Biochemist: The target is a DUF2271 domain-containing protein from Pseudoalteromonas xiamenensis, possibly just one domain: MKVIKAFTFLGLVASAAANATAVEYELNVELPVISEGQYHRPYVAIWIEDDSKQVLKNLALWKQKDKWLPDLKRYYRRVLRANETVLDGFTGATKYSGQHQILWNGLSDNNEVLAQGRYSLCVEAAREKGGREIQCLPFQYGKDAKSVQGSHELAAISFVVKS

The starting minibinder is: PTLEDAERLFLRLYEENKDRIPDPGLAFEDLEDIAEDYENDLRRGKPVEEALRRMRRDIKAYFGV

Predicted complex (target, then binder):
Amino acid sequence: MKVIKAFTFLGLVASAAANATAVEYELNVELPVISEGQYHRPYVAIWIEDDSKQVLKNLALWKQKDKWLPDLKRYYRRVLRANETVLDGFTGATKYSGQHQILWNGLSDNNEVLAQGRYSLCVEAAREKGGREIQCLPFQYGKDAKSVQGSHELAAISFVVKS
Amino acid sequence: PTLEDAERLFLRLYEENKDRIPDPGLAFEDLEDIAEDYENDLRRGKPVEEALRRMRRDIKAYFGV
Repeated sequence: MKVIKAFTFLGLVASAAANATAVEYELNVELPVISEGQYHRPYVAIWIEDDSKQVLKNLALWKQKDKWLPDLKRYYRRVLRANETVLDGFTGATKYSGQHQILWNGLSDNNEVLAQGRYSLCVEAAREKGGREIQCLPFQYGKDAKSVQGSHELAAISFVVKS
Repeated sequence: PTLEDAERLFLRLYEENKDRIPDPGLAFEDLEDIAEDYENDLRRGKPVEEALRRMRRDIKAYFGV
């Protein structure tokens, strides 16, 4: 005799509360000293994406020649190939090794406060005639990300709520 | 053209280019990411044939072909 138990559960009505106040963040990215071979300063892309890999914010693109942008393979697929126009407001020259700070006002590229939820802060570095590395730091909007230590093209990365 | 055909395309291009790929682990993470983009295209209502064409284009572009 088989007993079939019918059950219905009321789904939680999750009202998405509107975020009234943006949360500011401080990003610190360390670019390591690399002494092997002919040194080129890395191209670096930094962005925020949601769980569906939709890019919500472009924080930085450090580059020189556009012909090397496809070497940022993840960012190129996410952003650059779909957007053939030059992006501005976050684009600049490549940086030397050392610590680099970026402040984020907590707003999307559309200047909207992000909904409460999970996101990732991603940093991709690629060197002309060199290596490539990606570090994505998951975070809950409004809370610190866990710091990571990169492996070769990136060193320490921290992404914390700015007090 | 199927998802398996796209995955076989990646494996073939990887084998042809592996001497120039310094981080094989990252390359396969990128394949997983390309496959996730395909799945997200489907979730957004893109027809399967269009999503597969884009996945194959992404794979070829990854290897510069």

Where do they meet?

Structural biologist: At a strongly basic site comprising the target's helical K73, R74, R77, R78, L80 and R81, strand residues R132 to I134, and loop residues S52 to Q54. The binder faces it with helices 2 and 3. All structures and outcomes here are computed rather than measured, so real binding may differ.

Biochemist: What does I34P do in the binder's helix 2?

Structural biologist: It is computed to be highly unfavorable. I34 rests against the target's R77, whereas the mutant cannot be docked reliably. Proline probably disrupts the helix.

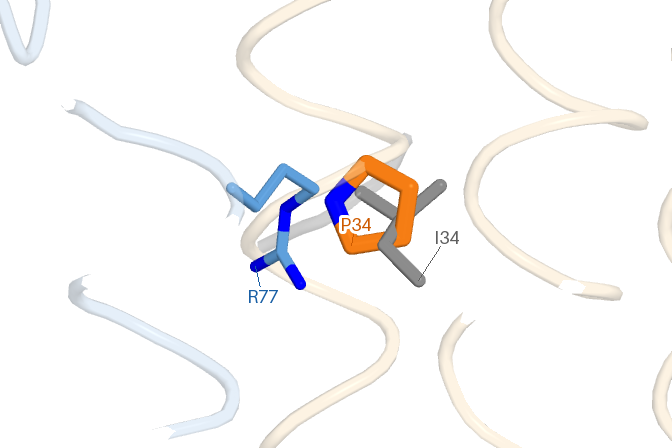
I34P laid onto the earlier design's pose near R77, with the old side chain gray, the new one orange and target residues blue. Each close-up shows one of several predicted models, with close polar atoms joined by dashes; the text follows the consensus of the predictions, so the two can differ.

Biochemist: And P22H, in a loop?

Structural biologist: Predicted affinity is essentially unchanged. P22 has no persistent contact, and histidine reaches the target's G131 to no evident benefit.

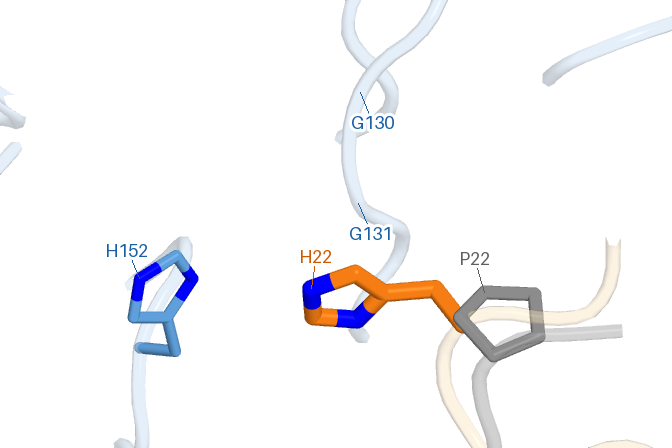
P22H with target residues G130, G131 and H152.

Biochemist: What about Y62I in helix 3?

Structural biologist: The calculation strongly disfavors it. Y62 lies against the target's K73 and hydrogen-bonds to it through its own backbone. Isoleucine only grazes K73, perhaps because a short, branched side chain cannot cover the lysine as a ring does.

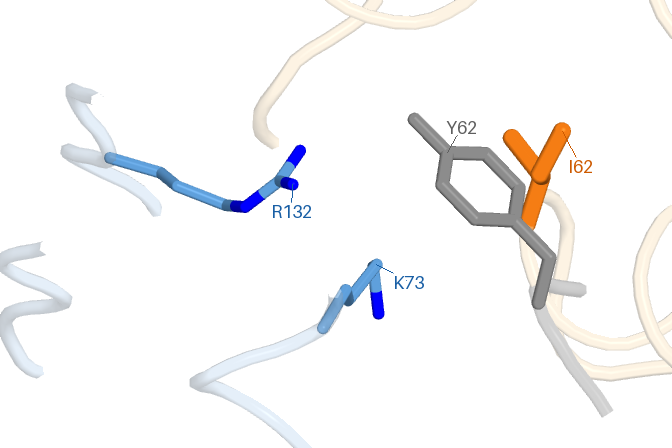
Y62I with target residues K73 and R132.

Biochemist: How does L26W fare in helix 2?

Structural biologist: Predicted affinity decreases sharply. Leucine sits against the target's R132, while tryptophan meets E133 and I134 instead, and the binder moves. The indole may be too bulky for the original fit.

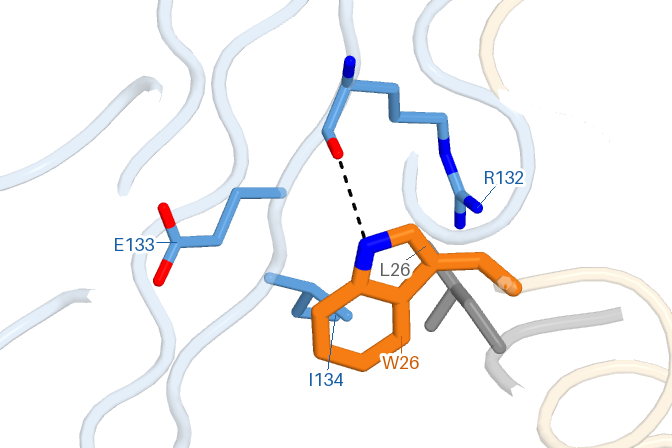
L26W with target residues R132, E133 and I134.

Biochemist: And D30W, a turn along?

Structural biologist: It is predicted to destabilize the complex greatly. D30 forms salt bridges with the target's R74 and R132. Tryptophan replaces that charge with bulk, and no dependable binding arrangement emerges.

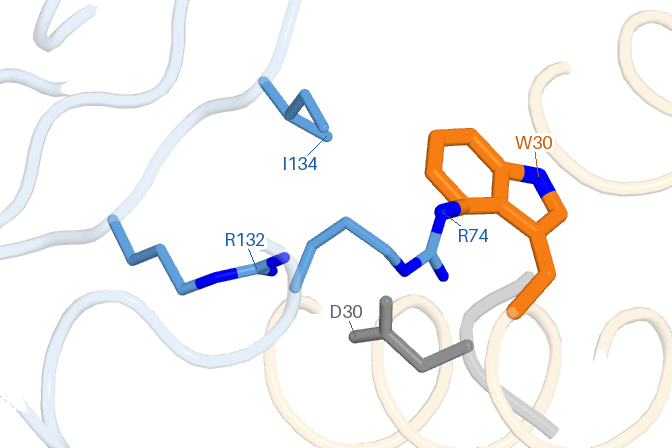
D30W with target residues R74, R132 and I134.

Biochemist: What about D30E?

Structural biologist: That is computed to be unfavorable, though less severely. Glutamate keeps both salt bridges, adds one to the target's R77 and leans on R74, so the contacts don't explain the decline. Aspartate's shorter reach may simply fit better.

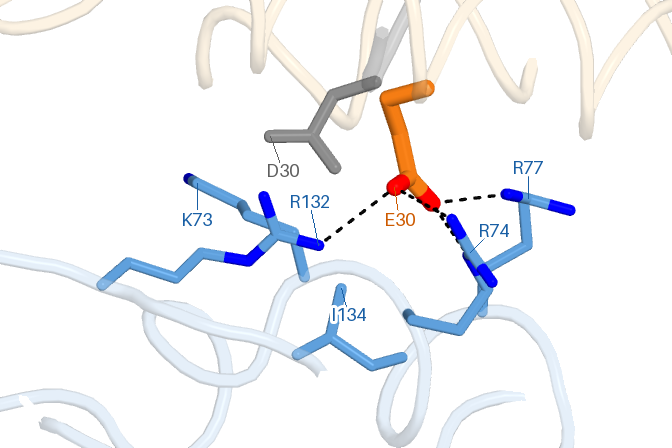
D30E with target residues including R74, R77 and R132.

Biochemist: What happens with D58P in helix 3?

Structural biologist: Predicted affinity decreases steeply. D58 touches the target's R77 and pairs with R81. Proline keeps only the R77 contact, the binder repositions, and its Y62 loses the hydrogen bond to K73. Lost charge and helix distortion could both contribute.

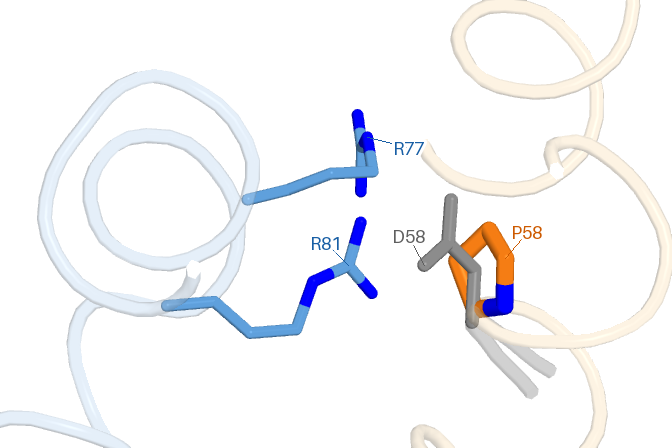
D58P with target residues R77 and R81.

Biochemist: And N40F in helix 2?

Structural biologist: It is heavily disfavored by the calculation. The binder's N40 and R44 both hydrogen-bond to the backbone of the target's S52. Phenylalanine still touches S52, but those bonds disappear and the binder settles differently.

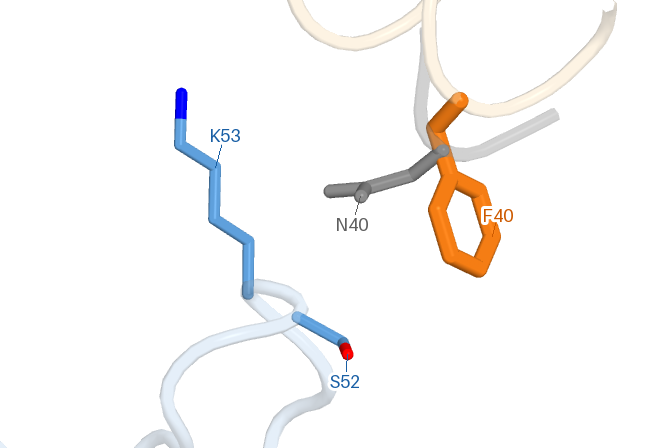
N40F with target residues S52 and K53.

Biochemist: What does N40E do?

Structural biologist: It is predicted to destabilize the complex. Glutamate hardly reaches the target's S52, and the same hydrogen bonds vanish. The binder's D33 and D37 engage K53, but D37 gives up R78. Asparagine's amide can donate to a backbone carbonyl, which neither replacement side chain can.

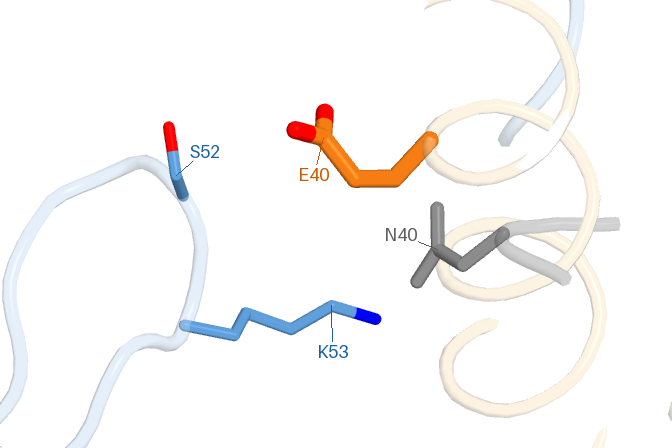
N40E with target residues S52 and K53.

Biochemist: How about R54Q in helix 3?

Structural biologist: Predicted affinity increases, making this the best design so far. R54 has no lasting contact, whereas glutamine lies against the target's R81. The binder's D37 also meets R81 and D41 forms a salt bridge with it, although K46 now brings a positive charge nearby. Removing the arginine plausibly eases R81's approach.

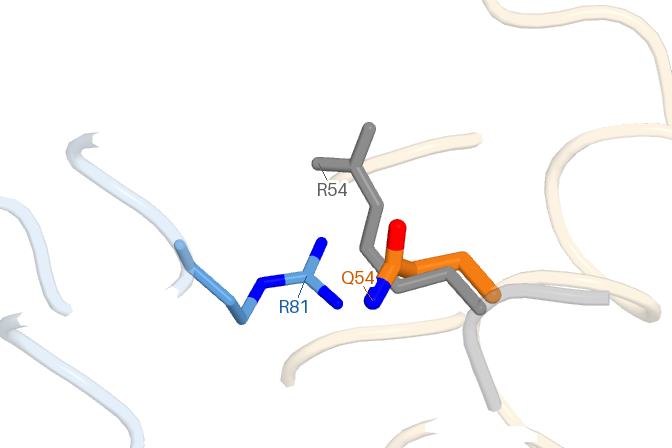
R54Q with target residue R81.

Biochemist: With Q54 carried forward, what does N40D do?

Structural biologist: It is computed to be very unfavorable. Aspartate lets go of the target's S52, as does the binder's R44. D37 loses R78 and D58 loses R77, while D33 gains K53. Aspartate is about asparagine's size, which again suggests that the neutral amide matters.

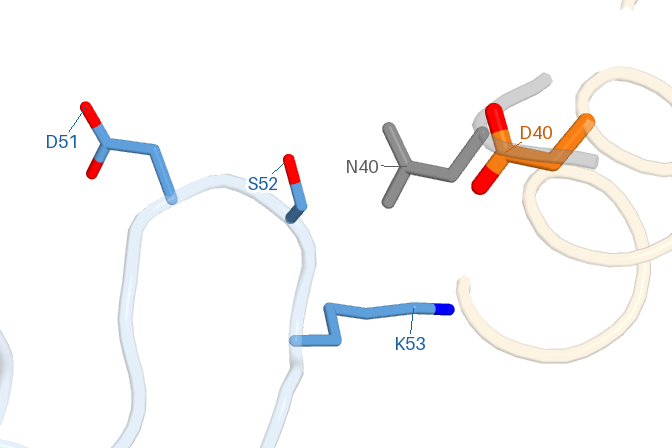
N40D with target residues D51, S52 and K53.

Biochemist: And D37L in helix 2?

Structural biologist: The calculation favors it, so it joins Q54 in the best design so far. Aspartate bridges to the target's R77 and R78 and touches R81. Leucine instead nestles among K53, R77 and R81, probably against their hydrocarbon stems. Salt bridges rearrange too: the binder's D30 gains R77, and D33 trades R74 for K53. R44's hydrogen bond to S52 goes, so that bond appears dispensable.

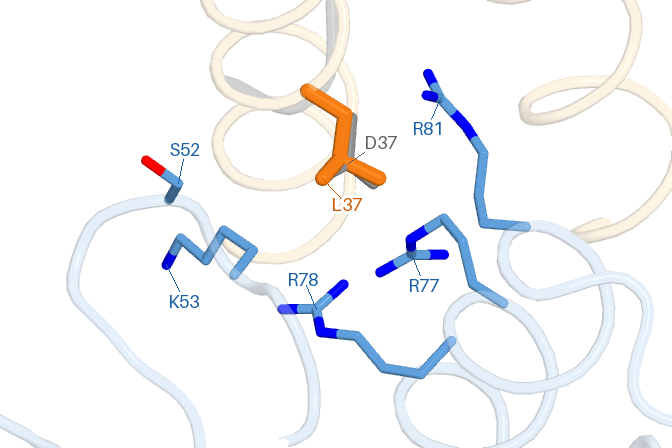
D37L with target residues including K53, R77, R78 and R81.

Biochemist: On that background, what about D41I, a turn further on?

Structural biologist: Predicted affinity decreases. The salt bridge from D41 to the target's R81 is lost, and isoleucine finds no stable partner. The binder's L37 also loses R81, and D33 its salt bridge to K53. D41 may hold R81 where leucine can reach it.

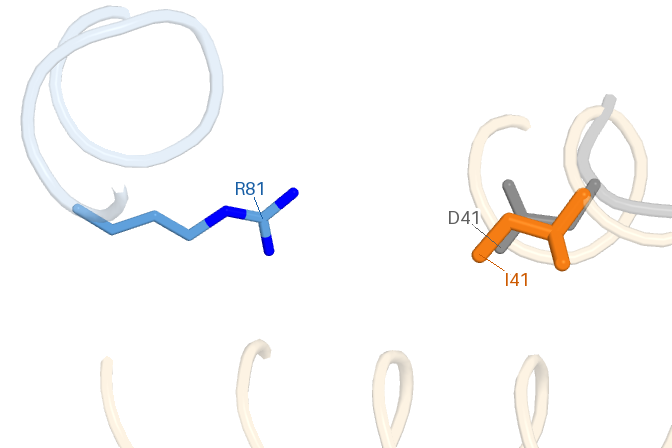
D41I with target residue R81.

Biochemist: What does Y62R do?

Structural biologist: It is predicted to destabilize the complex severely. Arginine still touches the target's K73 but loses the backbone hydrogen bond and puts positive charge near K73, R77 and R132, making repulsion likely. The binder's D30 also loses its salt bridge to R74.

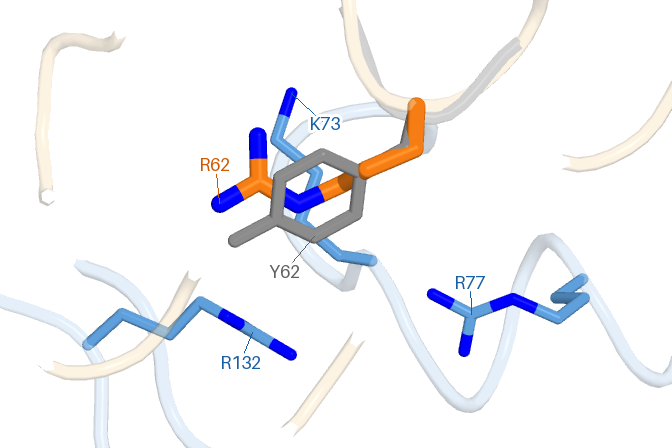
Y62R with target residues K73, R77 and R132.

Biochemist: And Y62F?

Structural biologist: It is computed to be roughly neutral, so tyrosine stays. Phenylalanine preserves both the packing and the backbone hydrogen bond with the target's K73. Alongside isoleucine and arginine, this suggests that the ring counts and the hydroxyl adds little.

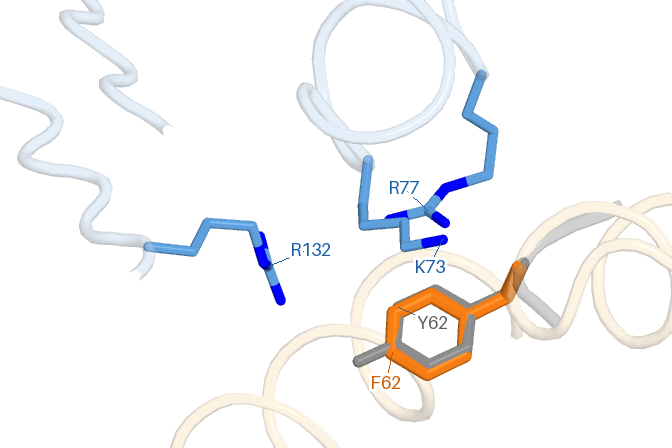
Y62F with target residues K73, R77 and R132.

Biochemist: What about E7K in helix 1?

Structural biologist: Predicted affinity stays about level, and the substitution is not kept. Neither residue engages the target, though the binder's E36 loses touch with K53. This charge reversal is probably too remote to matter.

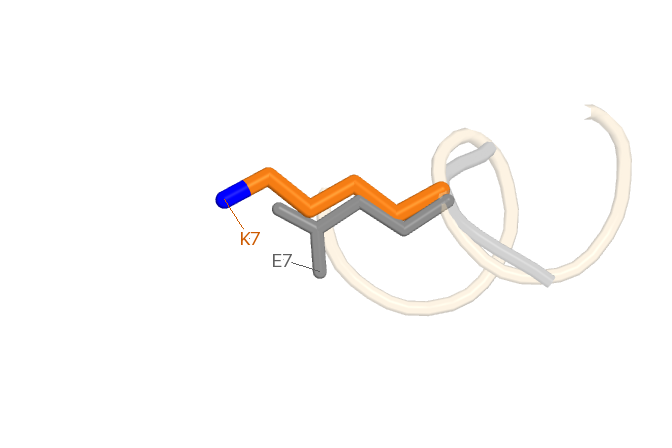
E7K, with no target residue close enough to be drawn.

Biochemist: And its neighbor, A6L?

Structural biologist: The calculation is indifferent, so alanine remains. Neither side chain holds a contact with the target.

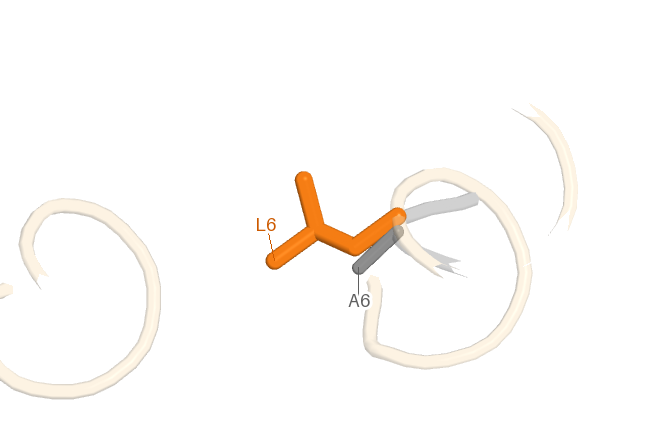
A6L, with no target residue close enough to be drawn.

Biochemist: Which design is best overall?

Structural biologist: The one carrying R54Q and D37L, which has a confidently modelled interface and is predicted to be far better than the start: PTLEDAERLFLRLYEENKDRIPDPGLAFEDLEDIAELYENDLRRGKPVEEALRQMRRDIKAYFGV

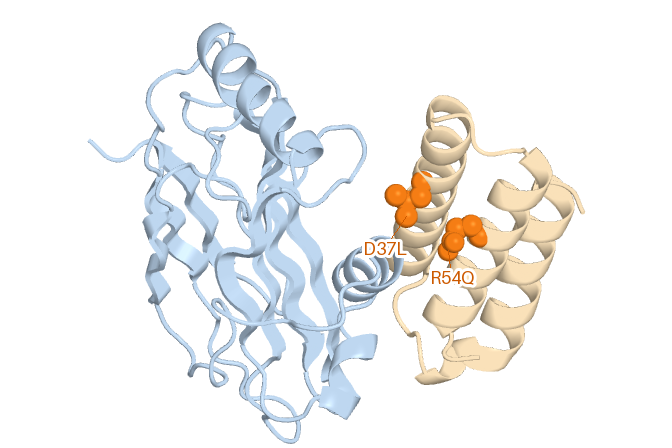
The final complex, with the target pale blue, the binder pale orange and the substituted side chains L37 and Q54 as orange spheres.

Biochemist: So what does this target want from a binder?

Structural biologist: The predictions favor acidic and nonpolar side chains interleaved along helices 2 and 3. The binder's D30 pairs with the target's R74, R77 and R132, and D41 and D58 with R81. D33 and E36 add salt bridges, though neither is tested by substitution. Aliphatic L26 lies against R132, I34 against R77, and L37 among K53, R77 and R81, where leucine outdoes an acid. Position 40 prefers asparagine for the backbone of S52, position 54 glutamine over arginine beside R81, and position 62 an aromatic ring against K73.

They disfavor proline in the contacting helices, tryptophan at 26 or 30, a longer acid at 30, losing the acid at 41, and arginine facing the basic patch. Nor is extra negative charge automatically helpful, as position 40 shows.